Engineer: The target is an EthD domain-containing protein from Sphingomonadaceae: MITIHYCLHRKPGMNREDFAAYWRGPHAELVKSLADTLRIVRYVQNHGALAEVAAQMQAMRNTAEPFDGVAAITFDTPEDLVRGNTDPAAAQAQARLAQDEAQFIDIARSSIVFTTPLTVIG

The starting nanobody, numbered sequentially along its chain, is: EVQLVESGGGVVQPGGSLRLSCAASGFTLDRYYQYWYRQAAGIERELIASILRSGKTIYVDSVKGRFTISRDNSENTMYLQMNSLRAEDTGLYYCAAFSSSADDDDPNPPEMYWGQGTLVTVSS

Predicted starting complex, target first:
């Protein structure tokens, strides 16, 4: 299994509450409707929390601005992740997601990381 | 119990106008996010208009400039004003609402709530 972590900043001019609601509501509905076509086996939204603590940590540790959230998207295989390269329906679904993401995500300030987990404690 | 009831659908000629209404009960609109979706035959339901708690509105390109989402908190009703209607606007129109966070003392779970839909037919 491979997991994409999409680390999100909200679109300029959108407050945190509106960003979270769009992501939880309309965007989540779209992801659910496209999940089979895209071969998504798990989708988890990690919504930013403890904003005051996060700001204090940023200041104390001199880290970059916290993301507003992280979407974790899991596929069975790397082939499923790149399915859009060979399947027109998957390509179309990816384009629909990208178009919707532009409604609430600051794409240029957001980051995607491909991950394989190593459990150290637990 | 959260309920959303659409009305105002009907048959209209191309270039015509309709105003859809969505009466809400079991919650107050100013505490929720509201949306309009449409579903044409053989197509998945698509989001066409949003109104956020901040009052900001978002439209898909195909309806921008022709459709206007609004709400009247005193009537607990959301509206979709549809102008310059085209044949491709034919479909079943749903209103939807998304609850605020559970920390707002809202008895309703944070999820999407849906109306039953109202049919709009644009034909000559």
């Amino acid at each position: 299994m491979i997991t994409i972590h999409y680390c999100l900043h909200r679109k300029p001019g959108m407050n945190r509450e509106d960003f979270a609601a769009y992501w939880r509501g309309p965007h989540a509905e779209l992801v659910k409707s496209l999940a089979d076509t895209l071969r998504i086996v798990r989708y988890v939204q990690n919504h930013g929390a403890l904003a005051e603590v996060a700001a204090q940590m940023q200041a104390m540790r001199n880290t970059a601005e916290p993301f507003d959230g992280v979407a974790a998207i899991t596929f069975d295989t790397p082939e499923d992740l790149v399915r859009g390269n060979t399947d027109p329906a998957a390509a179309q679904a990816q384009a629909r997601l990208a178009q919707d993401e532009a409604q609430f995500i600051d794409i240029a300030r957001s980051s995607i990381v491909f991950t394989t987990p190593l459990t150290v404690i637990g | 119990e959260v309920q959303l009831v659409e009305s105002g659908g009907g048959v209209v000629q191309p270039g015509g106008s309709l105003r859809l209404s969505c009466a809400a009960s079991g919650f107050t609109l100013d505490r929720y996010y509201q949306y309009w979706y449409r579903q044409a035959a053989g197509i998945e339901r698509e989001l066409i208009a949003s109104i956020l708690r901040s009052g900001k509105t978002i439209y898909v390109d195909s309806v921008k400039g022709r459709f206007t989402i609004s709400r009247d908190n005193s009537e607990n009703t959301m509206y979709l004003q549809m102008n310059s209607l085209r044949a491709e606007d034919t479909g079943l129109y749903y209103c939807a609402a998304f609850s605020s966070s559970a920390d707002d003392d809202d008895p309703n779970p944070p999820e999407m709530y849906w109306g039953q839909g109202t049919l709009v037919t644009v034909s000559s």

Analyst: The structures here are computed, so every effect on binding is a prediction rather than a measurement.

Engineer: What does F98→L + S99→D + P110→S do in the binder's CDR3?

Analyst: Predicted affinity increases, and these edits carry forward. Leucine keeps the phenylalanine's packing against target A21 and R24 but gives up G25. Position 99 gains a backbone hydrogen bond to target R24, which S110 also grazes. The loop may fit better around that arginine, though no single edit can take the credit.

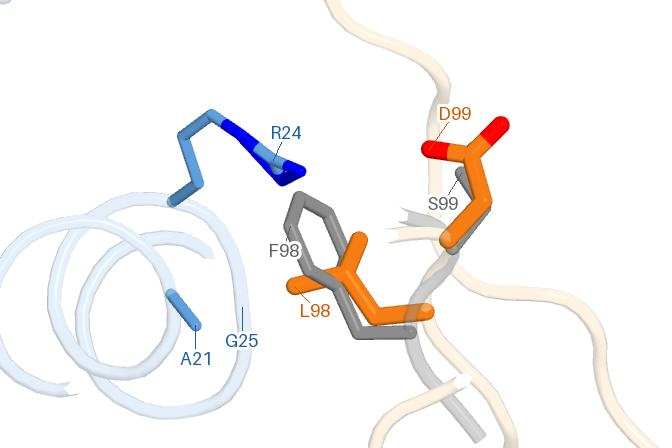
F98→L and S99→D are shown by target A21, R24 and G25, with old side chains gray, new ones orange and target residues blue. Throughout, dashed lines are the polar contacts of just the one model drawn; the description keeps to bonds found in a majority of the models.

Engineer: What about L29→I in CDR1?

Analyst: It comes out ahead in the prediction and becomes the best design so far. Neither side chain makes steady contact with the target, so the effect is probably indirect. Elsewhere, binder framework residue E44 gains a salt bridge to target R96, and binder S110 a backbone hydrogen bond to target R24.

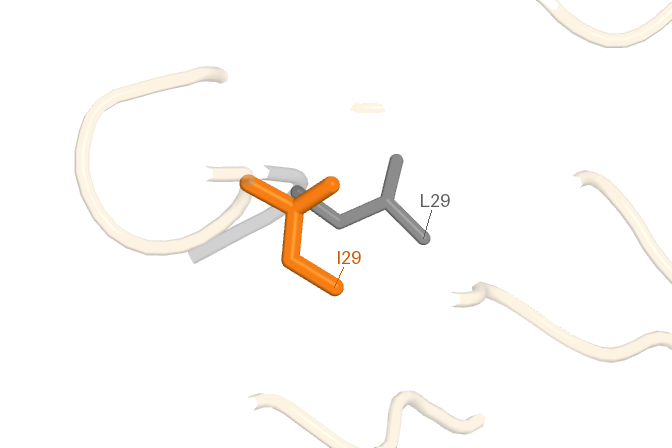
L29→I is shown with no target residue near enough to draw.

Engineer: How does Y33→H + S100→G + M112→L fare, across CDR1 and CDR3?

Analyst: Predicted affinity decreases sharply. Binder Y33 had hydrogen-bonded to target D18 and the backbone of E17 and D18, while M112 lay against target G25 and E29, and S100 only brushed R24. The variant has no reliable bound arrangement, so its new contacts are unknown.

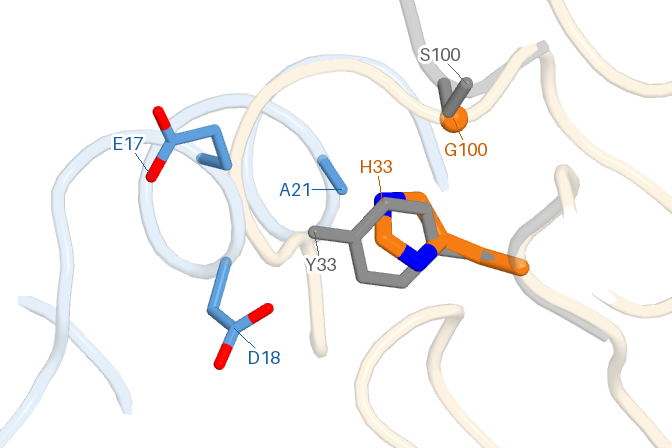
Y33→H and S100→G are overlaid on the earlier design's pose, by target E17, D18 and A21.

Engineer: And Y33→H + R53→V + P109→N, one edit in each CDR?

Analyst: That variant scores below the best design so far. Histidine still touches target A21 but loses the tyrosine's hydrogen bonds to E17 and D18, perhaps because it is shorter. Binder positions 53 and 109 have no lasting contact before or after, which casts suspicion on position 33 without isolating it.

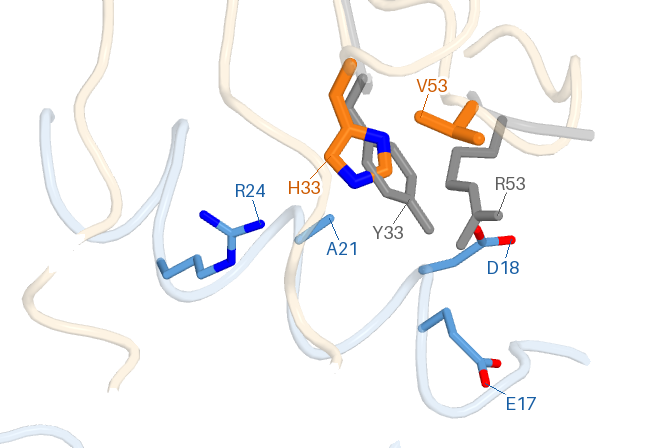
Y33→H and R53→V appear with target E17, D18, A21 and R24.

Engineer: What happens with Y33→H + R53→A + M112→L?

Analyst: It comes out far behind in the prediction. Binder R53 had no steady partner, but Y33 and M112 held separate patches, around target D18 and E29. Disturbing both may be too much, though the variant cannot be placed confidently enough to tell.

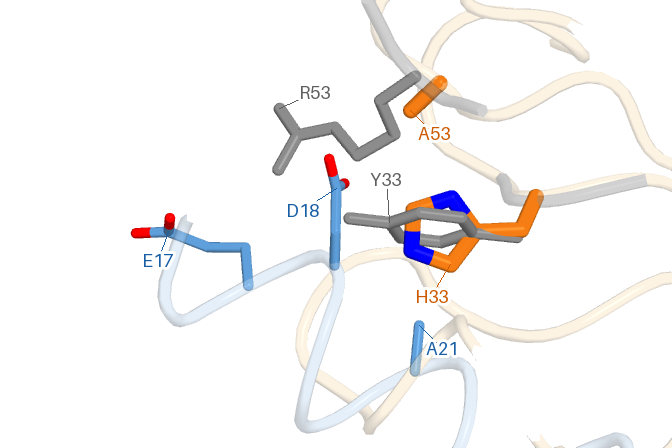
Y33→H and R53→A are superimposed on the earlier design's pose, near target E17, D18 and A21.

Engineer: Suppose the edits are Y33→L + Y35→L in CDR1, together with M112→F.

Analyst: Predicted affinity is about unchanged, so the best design so far stays. The binder shifts, and L33 trades the tyrosine's hydrogen bonds for nonpolar contact with target A21 and P26. L35 nearly loses target P26, while F112 reaches it and keeps G25 and E29. New packing may offset the lost bonds, so Y33 is not indispensable in every setting.

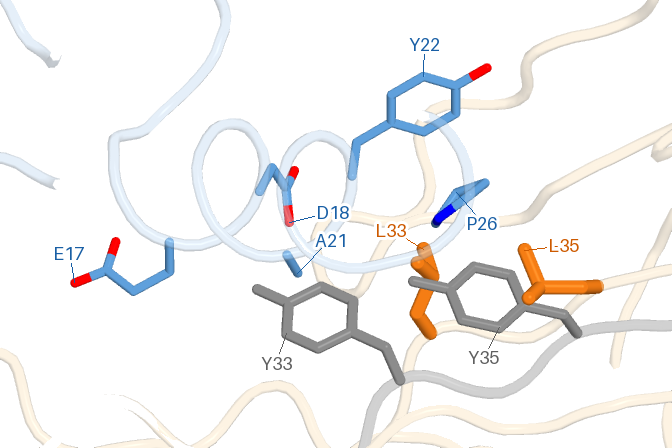
Y33→L and Y35→L are drawn with target E17, D18, A21, Y22 and P26.

Engineer: Where does R31→K + D99→N + S100→A land, in CDR1 and CDR3?

Analyst: Below the best design so far. Binder position 31 stays off the target, N99 keeps the backbone hydrogen bond to target R24, and A100 adds another. However, binder S110 loses its bond to that arginine, and E44 loses one to target S33. A new hydrogen bond need not be a net gain.

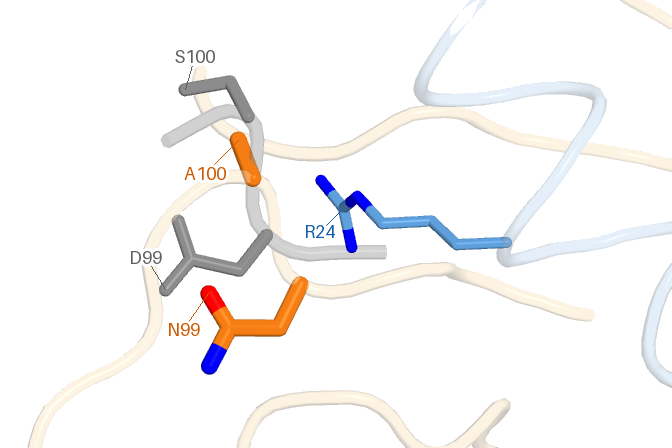
D99→N and S100→A are shown beside target R24.

Engineer: What is the result of Y33→H + D99→E + E111→S, in the same two loops?

Analyst: Predicted affinity decreases. Histidine again keeps only target A21, dropping the bonds to E17 and D18. E99 preserves the bond to target R24, as one might expect of a backbone interaction, while S111 loses a faint touch on target K32. New contacts between binder D105 and target L50 apparently do not compensate.

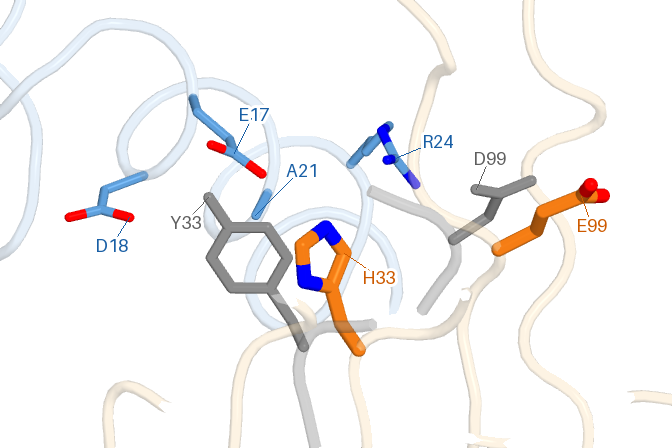
Y33→H and D99→E appear alongside target E17, D18, A21 and R24.

Engineer: How about Y33→R + L98→D + S110→E?

Analyst: The variant scores far below the best design so far and has no trustworthy placement on the target. All these edits put charges at contacting positions. Binder L98 had rested against target A21, R24 and G25, and burying an aspartate there could be costly even beside an arginine. The bonds made by binder Y33 and S110 are also at risk.

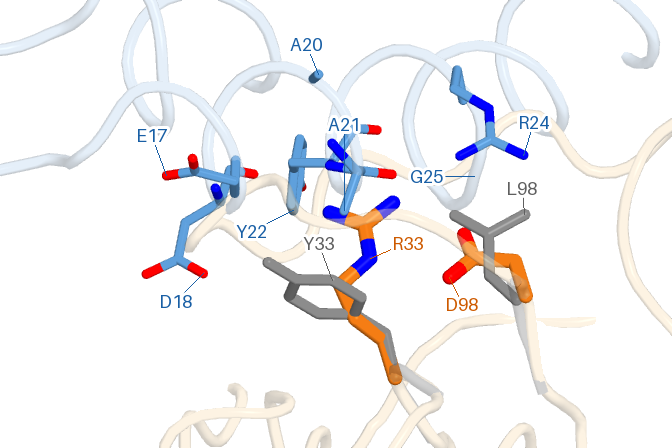
Y33→R and L98→D are laid over the earlier design's pose, with target residues including D18, A21, R24 and G25.

Engineer: What comes of L52→W + S100→A + D104→E, in CDR2 and CDR3?

Analyst: Predicted affinity increases, making this the best design so far. Leucine only grazed target D18, whereas the broad tryptophan ring lies against both M14 and D18, plausibly filling spare room. A100 lightly touches target E17, and E104 skims R16, G48 and A49. Neighboring binder D105 now packs against target L50 and hydrogen-bonds to its backbone, so either loop could contribute.

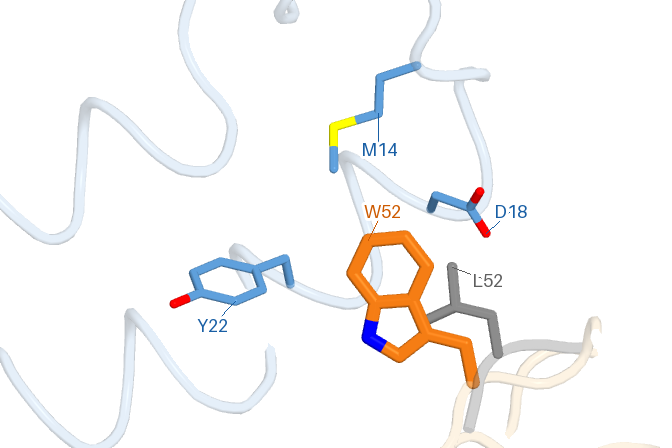
L52→W is shown with target M14, D18 and Y22.

Engineer: From there, what does W52→F + K56→N + P107→L do in those loops?

Analyst: It comes out behind in the prediction. F52 leaves target M14 and sits against D18, A21 and Y22. N56 gains a hydrogen bond to target D18, and L107 gains packing with R24 and H47, but binder Y33 loses its hold on D18. The new contacts seem to be worth less than those displaced.

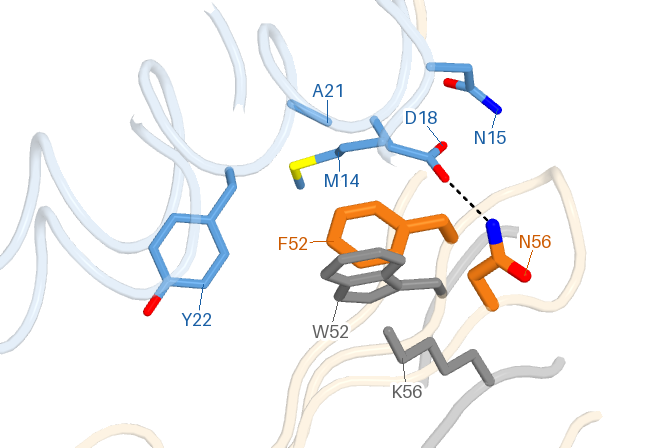
W52→F and K56→N are drawn near target M14, N15, D18, A21 and Y22.

Engineer: And W52→F alone?

Analyst: Predicted affinity decreases steeply, which isolates a preference for tryptophan over phenylalanine. The smaller ring still meets target M14 and D18, so its own contacts do not explain the size of the drop. Binder D105 loses target L50, and binder E44 loses target S33, suggesting that tryptophan helps set how the whole nanobody sits.

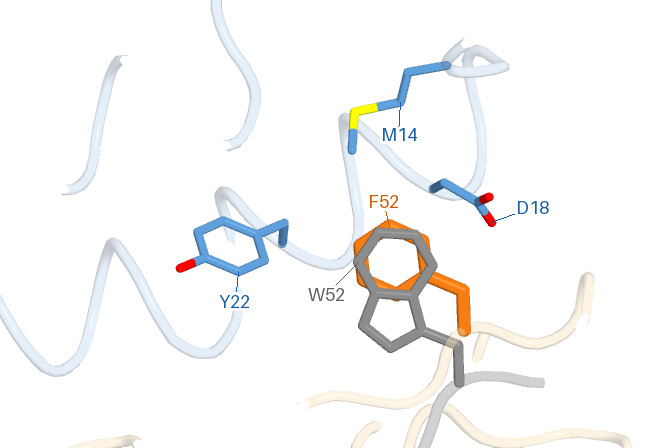
W52→F appears beside target M14, D18 and Y22.

Engineer: How does T28→S + W52→F + M112→L compare?

Analyst: It scores below the best design so far. Position 28, in CDR1, has no steady contact either way, and L112 keeps the methionine's packing against target G25 and E29. F52 exchanges target M14 for Y22, and binder D105 again loses its packing with target L50, consistent with the preference for tryptophan.

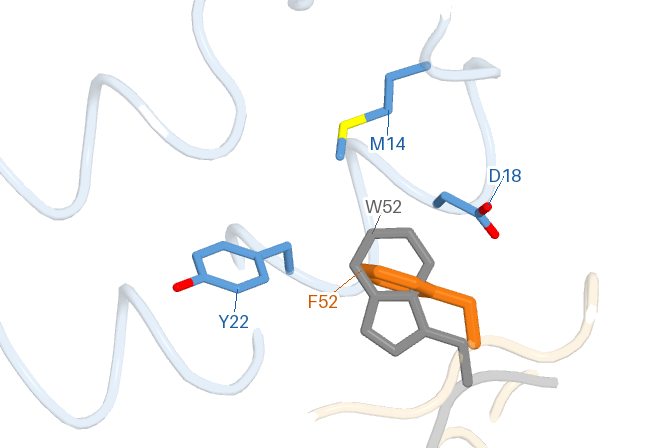
This variant's W52→F is shown with target M14, D18 and Y22.

Engineer: What about Y33→H + D99→G + M112→L?

Analyst: That one comes out far behind in the prediction. H33 keeps target A21 but loses E17 and D18. G99 makes a backbone hydrogen bond to target R24, and L112 retains G25 and E29, yet binder S110 loses its bond to R24. Glycine may loosen the loop, although every variant pairing H33 with L112 falls a long way.

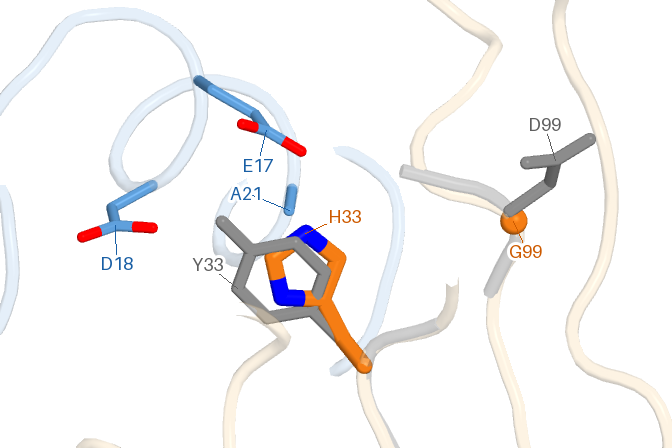
Y33→H and D99→G are drawn by target E17, D18 and A21.

Engineer: And Y33→N + W52→D + E104→L?

Analyst: Predicted affinity decreases greatly, and no dependable bound structure emerges. The binder's Y33 and W52 rings both lay against target D18, while E104 made only glancing contacts. Small polar replacements probably sacrifice that packing, and binder D52 could repel target D18.

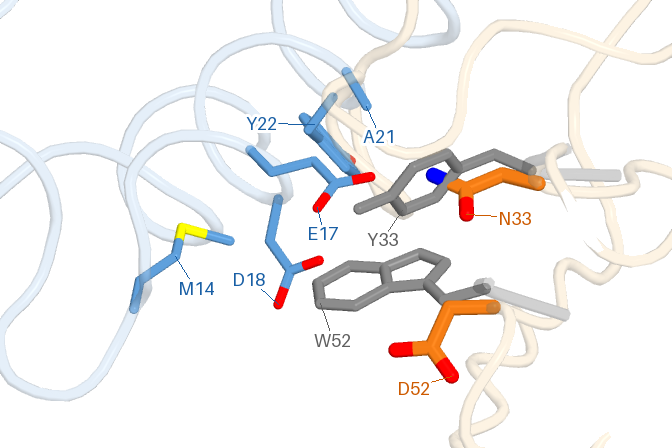
Y33→N and W52→D are placed on the earlier design's pose, by target M14, E17, D18, A21 and Y22.

Engineer: Which design is best overall?

Analyst: The one carrying L29→I + L52→W + F98→L + S99→D + S100→A + D104→E + P110→S. It comes out far ahead of the start in the prediction, with moderate confidence in its modeled interface.

Its sequence is: EVQLVESGGGVVQPGGSLRLSCAASGFTIDRYYQYWYRQAAGIERELIASIWRSGKTIYVDSVKGRFTISRDNSENTMYLQMNSLRAEDTGLYYCAALDASADEDDPNPSEMYWGQGTLVTVSS

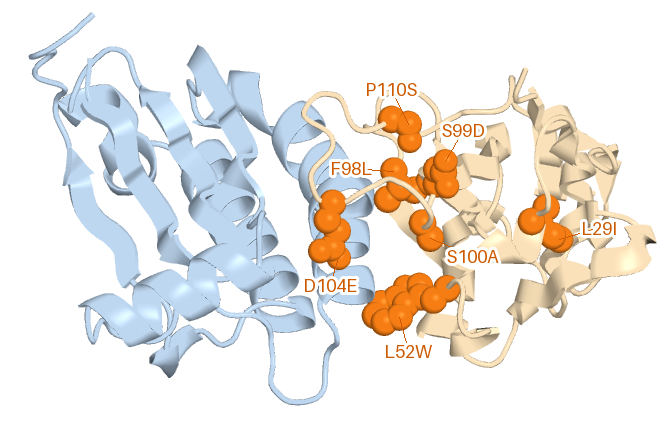
The whole final complex shows the target in pale blue, the binder in pale orange and side chains that differ from the start as orange spheres.

Engineer: So what does this target want from a binder?

Analyst: The predictions favor large aromatic side chains around target M14, E17, D18 and A21. Tryptophan at binder position 52 has the most direct support, and tyrosine at 33 supplies both packing and a hydrogen bond to D18. Binder R53 adds a salt bridge to target E17.

Further along the target's helical surface, they favor nonpolar packing: binder L98 on A21 and R24, Y35 and L47 on P26, M112 on G25 and E29, and W114 on E29. Binder S110 hydrogen-bonds through its backbone to target R24, and binder D105 to the backbone of target L50, though none of these positions is tested alone. Isoleucine at binder position 29 is favored over leucine without steady target contact.

The predictions disfavor phenylalanine at 52 and every combination containing histidine at 33, especially with leucine at 112. They also argue against charges at 33, 52 and 98, although that evidence comes only from combined edits.